# Changing a nanobody's contacts with a UBC core domain

The surface covered by this nanobody spanned several β-strands, the loops around them and a neighbouring helix on its target, a UBC core domain-containing protein from Dikarya.

Target sequence: MTYWNGTILGPPHSNHANRIYSLSIECGPNYPDEPPKIKFISRVNLPCVDVNTGEVKPTEFHTLRDWKRSYTMETILLELRKEMALPANKKLGQPKEGTTF

Starting nanobody: DVQLVESGGGLVQAGGSLRLSCAASGFTFSSHTMYWGRQAPGKGREWVSGISGGSDETAYASSVKGRFTISRDNAKNTLYLQMNNLKPEDTALYYCAKQDVGPRGFDFYWGQGTQVTVSS

The predicted pose of the binder on its target:
Amino acid sequence: MTYWNGTILGPPHSNHANRIYSLSIECGPNYPDEPPKIKFISRVNLPCVDVNTGEVKPTEFHTLRDWKRSYTMETILLELRKEMALPANKKLGQPKEGTTF
Amino acid sequence: DVQLVESGGGLVQAGGSLRLSCAASGFTFSSHTMYWGRQAPGKGREWVSGISGGSDETAYASSVKGRFTISRDNAKNTLYLQMNNLKPEDTALYYCAKQDVGPRGFDFYWGQGTQVTVSS
Repeated sequence: MTYWNGTILGPPHSNHANRIYSLSIECGPNYPDEPPKIKFISRVNLPCVDVNTGEVKPTEFHTLRDWKRSYTMETILLELRKEMALPANKKLGQPKEGTTF
Repeated sequence: DVQLVESGGGLVQAGGSLRLSCAASGFTFSSHTMYWGRQAPGKGREWVSGISGGSDETAYASSVKGRFTISRDNAKNTLYLQMNNLKPEDTALYYCAKQDVGPRGFDFYWGQGTQVTVSS
């Protein structure tokens, strides 16, 4: 079991903008054949993220739902940032900045 | 070899200003998002600010917004943090960092830090 830390700068022109998001990524023994578990440390309101735990729900995030062993940690971070920027998501009300799950 | 060297820290009165620098080498500086973090005595490390490689995206911790400004000079491979209206709560060891993102994992490279002490 291996844990990695990541960050995302909230995309501009969104309610996520100007925020630094910290994430924890857990790679199990079958990674990269199986996807990692991803959890936001920084609070975020995003449909693919569990409101209580910060876990990115595999069934609700395309990159994990349709996982390919060729995907990288960079792929994951880029696709999560794209989720934040989607028209449906970019105007969602966000929790108090600096809070964590 | 990646190297990040911070400078510009010191002792300053509350309300004063400091400008931190971070000299970077050993990687393509202009292609990396860069960060400032800090660690106050007895506390965990926290993020302060981040800036994209092209400088078109910046972020700040809520506690420093409006007082701190991150910038970079890609021609000089240098990251900056302008800190204005300093408060005793800003007393900390300040580090610059880059995220190293590879195919199978990532972590951060941190500099050794520069001390900022704000007296009341």

All structures and outcomes below were computed, and none was verified by measurement.

At the start, binder T33, Y35, W47, Q99 and F108 lay against the target's strands. CDR2 and nearby framework residues met its loops, while CDR3 reached the helix. Each trial changed the best design so far, called the incumbent.

## Trial 1: P to T at position 103, R to Y at 104, G to R at 105

Binder P103 grazed target Y31 and Y71 through M73, R104 rested on target P32 near R69, and G105 brushed target W4 and M73. Given these changes, the variant was expected to surpass the starting design in binding, and it became the incumbent.

Y104 lay against target Y31, R105 skimmed target W4, and T103 had no steady contact. Relieving charge repulsion or reshaping the loop may have helped, but no single change could be credited.

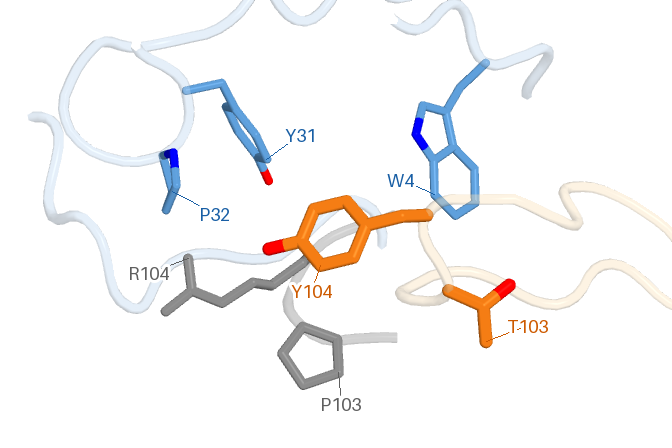
R to Y at position 104 and P to T at 103, with the old binder overlaid on the new pose (old side chains gray, new orange), near target W4, Y31 and P32 (blue). These views use one predicted model apiece and draw its polar contacts as dashes; the text follows the consensus of the predictions, so the two can differ.

## Trial 2: F to Q at position 108

Binder F108 covered target N5, G6 and T7. With glutamine there, predicted binding got worse, and the incumbent stayed.

The variant could not be placed reliably on the target. Glycine leaves a strand's backbone exposed, and a flat ring probably covered that patch better than a flexible amide.

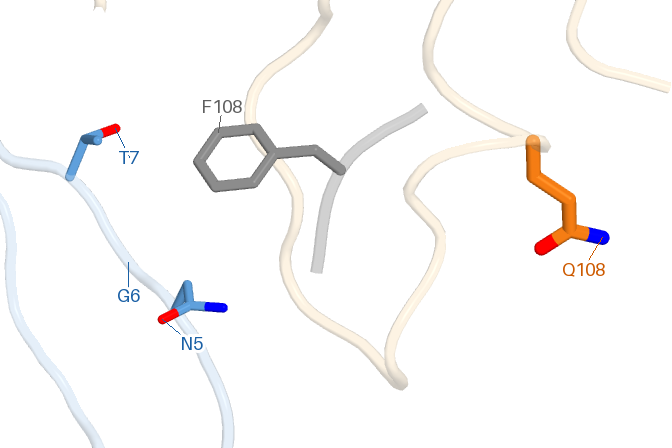
F to Q at position 108, overlaid on the earlier pose beside target N5, G6 and T7.

## Trial 3: F to V at position 106

Binder F106, well packed in the starting design, only grazed target W4 in the incumbent. According to the prediction, valine made the binder far better at holding the target, and it was kept.

V106 settled against target M73. Elsewhere, binder T58 and Y60 gained backbone hydrogen bonds to target N18, and Q99 gained a hydrogen bond to target T7. The smaller side chain seemingly let the whole binder seat better.

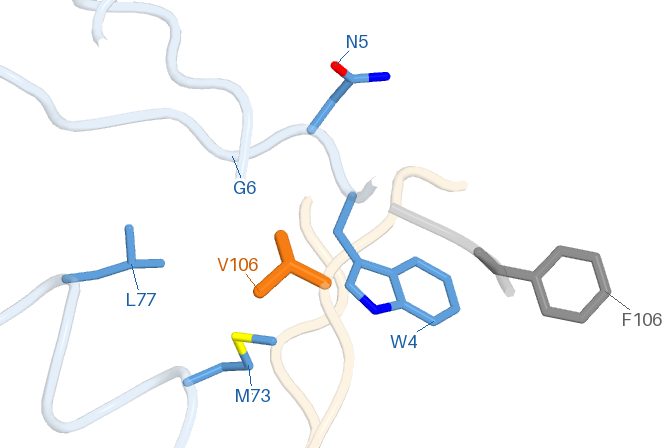
F to V at position 106, with the old binder overlaid on the new pose, near target W4, N5, G6 and M73.

## Trial 4: Y to Q at position 35, S to W at 52, T to Y at 103

Binder Y35 hydrogen-bonded to target T7 and touched L9 and I20, while S52 brushed target L9. T103 by now met target T72 and shared a backbone hydrogen bond with M73. The computed outcome was a large loss of binding, so the changes were dropped.

No dependable pose emerged. Losing the ring at 35 or crowding the other sites could have been responsible.

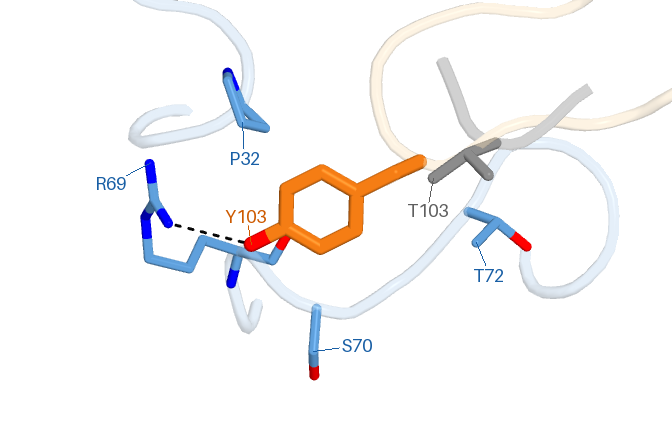
T to Y at position 103, near target P32, R69, S70 and T72.

## Trial 5: V to Y at position 106

Binder V106 sat against target M73. After the change to tyrosine, the modelled interface was plausibly far less stable, and valine stayed.

Y106 made a backbone hydrogen bond to target W4, but hydrogen bonds from binder W47 to target S22, and from T58 and Y60 to target N18, disappeared. Like phenylalanine, tyrosine appeared too bulky for good seating.

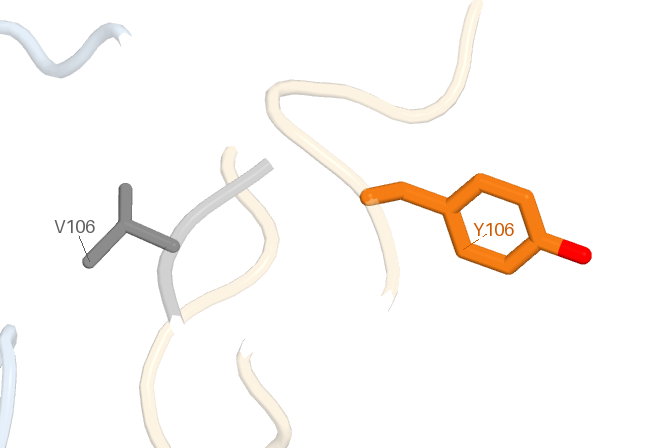
V to Y at position 106, with the old binder overlaid on the new pose.

## Trial 6: Q to D at position 99, G to H at 102, F to K at 108

Binder Q99 hydrogen-bonded to target T7, G102 skimmed target M73 and E74, and F108 covered target N5 through T7. Modelled in complex, the variant was seemingly a much weaker binder and was set aside.

Its placement was uncertain. Two new charges may have suited this uncharged stretch of strand poorly, though the histidine could also have interfered.

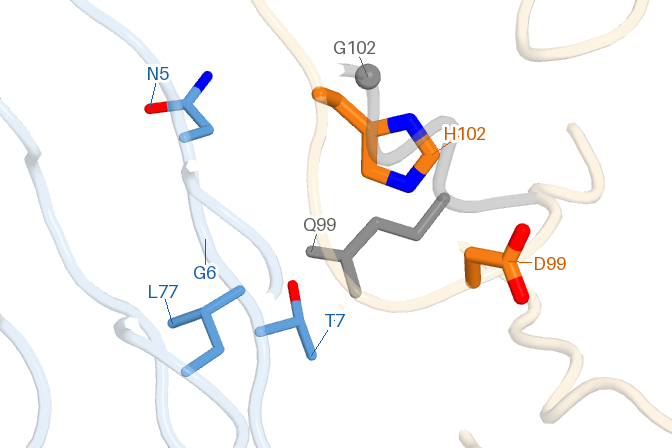
Q to D at position 99 and G to H at 102, near target N5, G6, T7 and L77.

## Trial 7: E to F at position 57

Binder E57 leaned on target P12 and formed a salt bridge with R81. Given phenylalanine instead, the variant was expected to fall far short of the incumbent in binding, and it was discarded.

F57 touched target L9, P11, P12 and R81, but the salt bridge vanished, as did contacts from binder Y35, W47 and T58 to target I20, S22 and N18, respectively. Added packing apparently could not replace the charge pair.

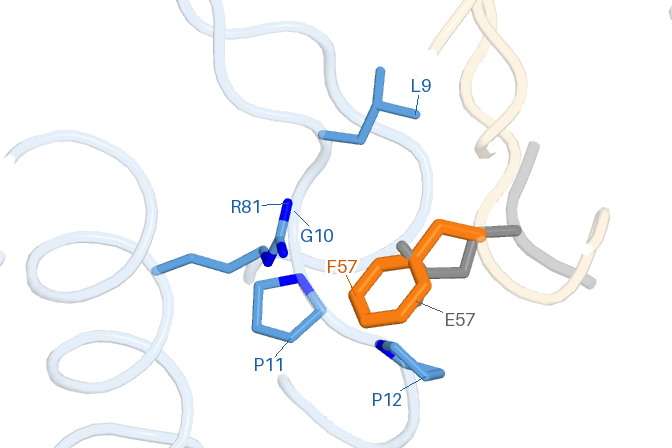
E to F at position 57, among target L9, P11, P12 and R81.

## Trial 8: V to I at position 101, R to G at 105, V to F at 106

Binder V101 contacted target M73, E74 and L77, R105 lay on target W4, and V106 met target M73. With these changes, predicted binding got much worse, and the incumbent stood.

I101 kept only target E74, G105 had no steady partner, and F106 touched target W4 and M73. Binder K65 gained contacts with target N18 and E97, but T103 lost target T72 and M73. The ring at 106 was a likely cause, given trial 3.

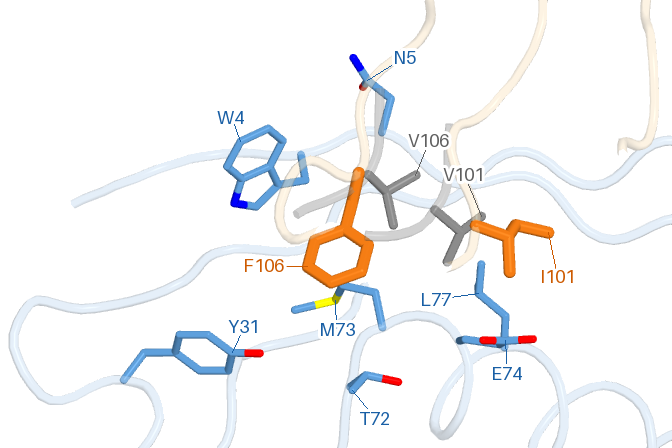
V to F at position 106 and V to I at 101, near target W4, M73, E74 and L77.

## Trial 9: V to A at position 101

Binder V101 rested on the target helix at M73, E74 and L77. According to the prediction, alanine made the binder worse at holding the target, so valine remained.

A101 still touched target M73 and E74 but missed L77, and binder W47 lost its hydrogen bond to target S22. A methyl group was probably too short for this largely hydrophobic patch.

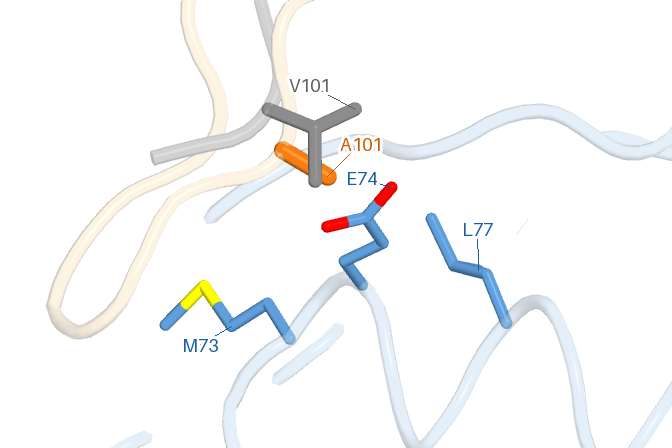
V to A at position 101, facing target M73, E74 and L77.

## Trial 10: E to N at position 57, T to S at 103, Y to N at 104

Binder E57 paired with target R81, T103 held target T72 and M73, and Y104 lay on target Y31 and P32. The predicted outcome was a large loss of binding, and nothing was carried forward.

No reliable pose was available to explain it. Removing the salt bridge while trimming two packing side chains may have cost too much.

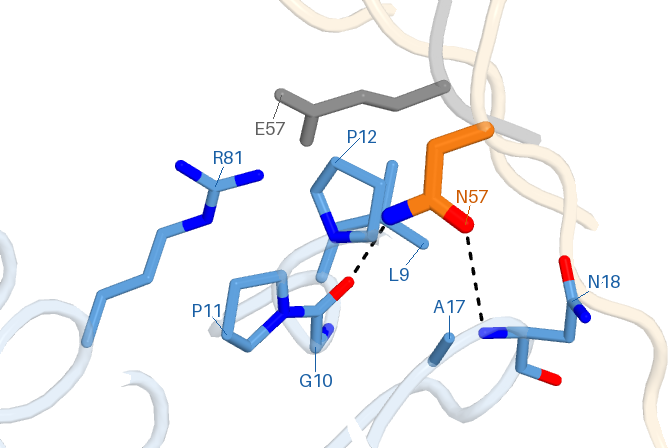
E to N at position 57, near target P12, N18 and R81.

## Trial 11: Y to V at position 35, V to H at 106, F to H at 108

Binder Y35 engaged target T7, L9 and I20, V106 touched target M73, and F108 covered target N5 through T7. After these changes, the modelled interface was plausibly far less stable, and the incumbent was retained.

The variant's position was unresolved. It lacked two large rings that had covered the strands, a possible cause that could not be separated from the histidine at 106.

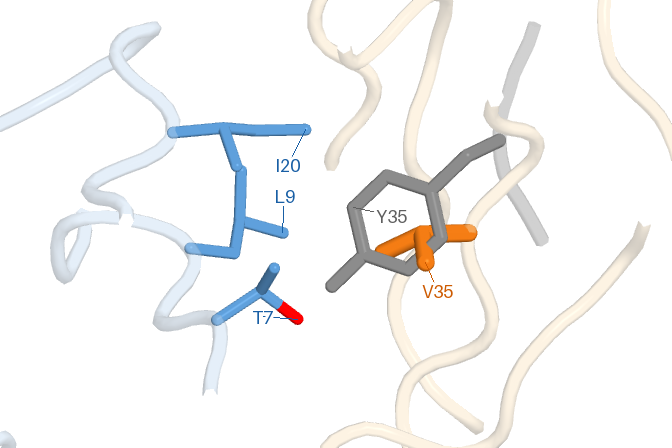
Y to V at position 35, beside target T7, L9 and I20.

## Trial 12: S to K at position 30, T to I at 33, V to I at 101

Binder S30 had no steady contact, T33 touched target L9, and V101 met target M73, E74 and L77. Modelled in complex, this variant was seemingly a stronger binder, and it became the incumbent.

K30 remained free, and both isoleucines kept their predecessors' partners. Binder V106 and D107 gained hydrogen bonds to target N5, while Y60 lost its bond to target N18. Fuller hydrophobic packing may have helped, although no change was isolated.

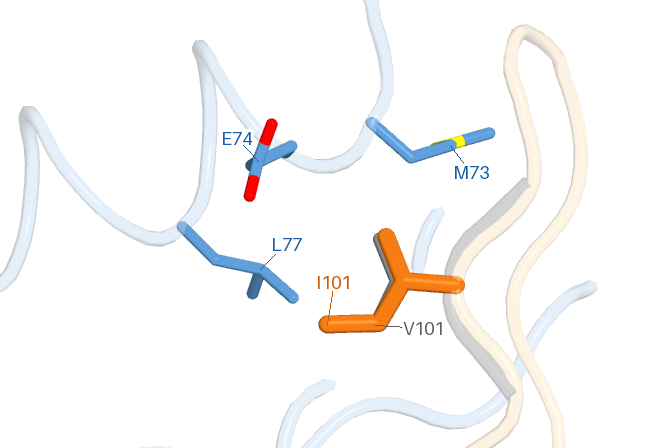
V to I at position 101, facing target M73, E74 and L77.

## Trial 13: Y to R at position 104

Binder Y104 lay against target Y31 and P32. Given arginine, the variant was expected to roughly equal the incumbent in binding, so tyrosine stayed.

R104 touched the same residues despite the nearby positive charge of target R69. Its long side chain could apparently stand in for the ring, casting doubt on charge relief as the explanation for trial 1.

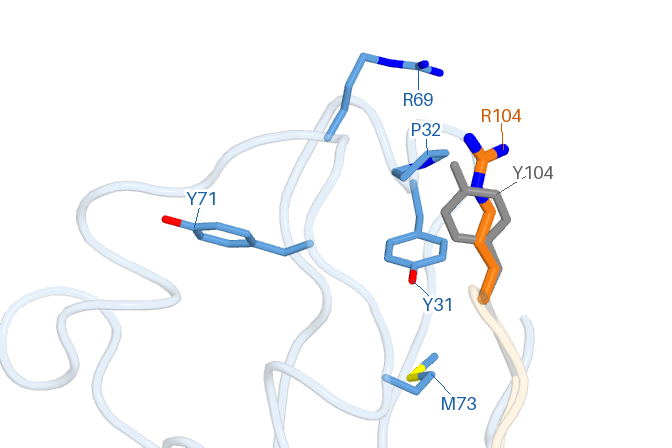
Y to R at position 104, near target Y31, P32 and R69.

## Trial 14: A to L at position 59, T to S at 103, R to Y at 105

Binder A59 nestled against target N18, R19 and I20, T103 held target T72 and M73, and R105 lay on target W4. With these changes, predicted binding got much worse, and none was kept.

No trustworthy pose was found. Leucine may have overfilled alanine's space, but the CDR3 changes could also have contributed.

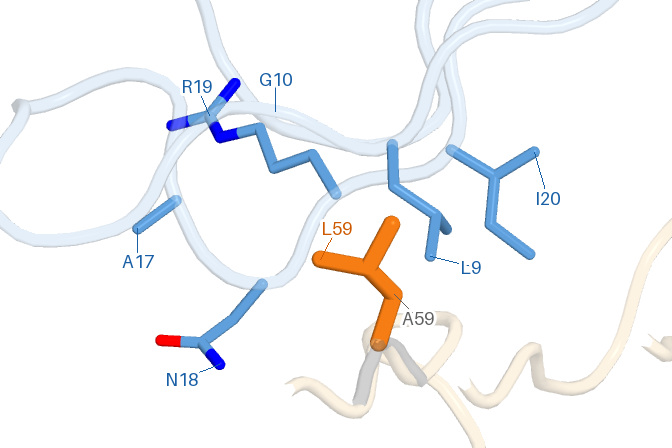
A to L at position 59, overlaid on the earlier pose beside target N18, R19 and I20.

## Trial 15: T to Y at position 58, R to L at 105, V to Y at 106

Binder T58 made a backbone hydrogen bond to target N18, R105 touched target W4, and V106 engaged target N5, G6 and M73. According to the prediction, the changes made the binder far worse at holding the target, and they were dropped.

Y58 preserved the backbone bond, L105 had no steady contact, and Y106 merely grazed target W4. Binder I101 and T103 lost packing as well. As in trial 5, tyrosine at 106 probably disturbed the fit.

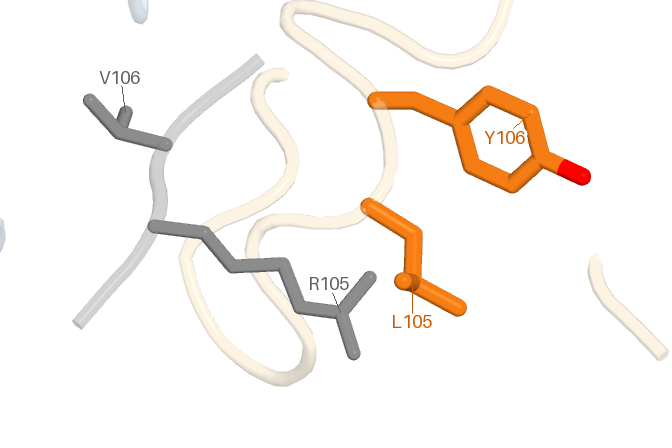
V to Y at position 106 and R to L at 105, with the old binder overlaid on the new pose.

## Trial 16: F to Q at position 108

Binder F108 still covered target N5, G6 and T7. The computed outcome of glutamine in this background was a large loss of binding, so phenylalanine remained.

Again the variant had no reliable placement. The improvements made since trial 2 had apparently not made the ring dispensable.

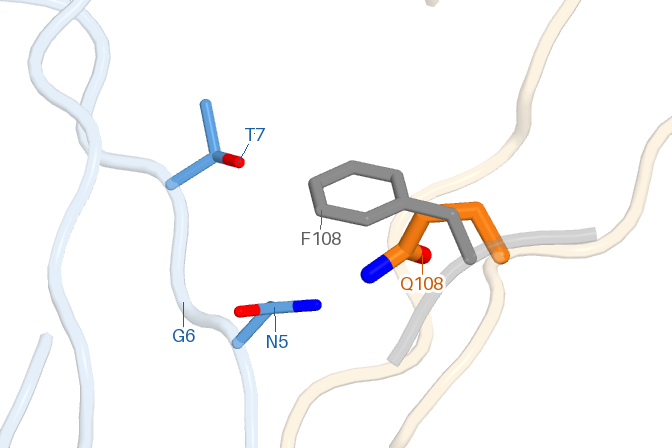
F to Q at position 108, beside target N5, G6 and T7.

## The resulting design

The best design came from trial 12 and was predicted to bind far better than the start. It carried T103, Y104 and R105 from trial 1, V106 from trial 3, and K30, I33 and I101 from trial 12.

Final sequence: DVQLVESGGGLVQAGGSLRLSCAASGFTFKSHIMYWGRQAPGKGREWVSGISGGSDETAYASSVKGRFTISRDNAKNTLYLQMNNLKPEDTALYYCAKQDIGTYRVDFYWGQGTQVTVSS

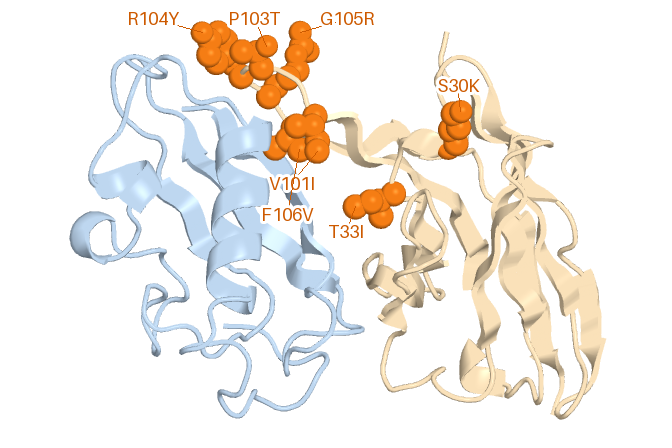
The whole final complex, with the target pale blue, the binder pale orange and side chains that differ from the start as orange spheres.

## What this target wants from a binder

The predictions favored an aromatic ring at binder position 108 over target G6, compact valine at 106 beside target M73, a branched hydrophobic residue at 101 reaching target L77, and glutamate at 57 paired with target R81. Position 104 accepted tyrosine or arginine.

Less directly, through combined changes, they favored Y35 and Q99 hydrogen-bonding to target T7, I33 on target L9, small A59 against target N18 through I20, and T103 beside target T72.

They disfavored aromatic bulk at 106, polar replacements at 108, shortening 101 and giving up the charge at 57, even for more hydrophobic contact.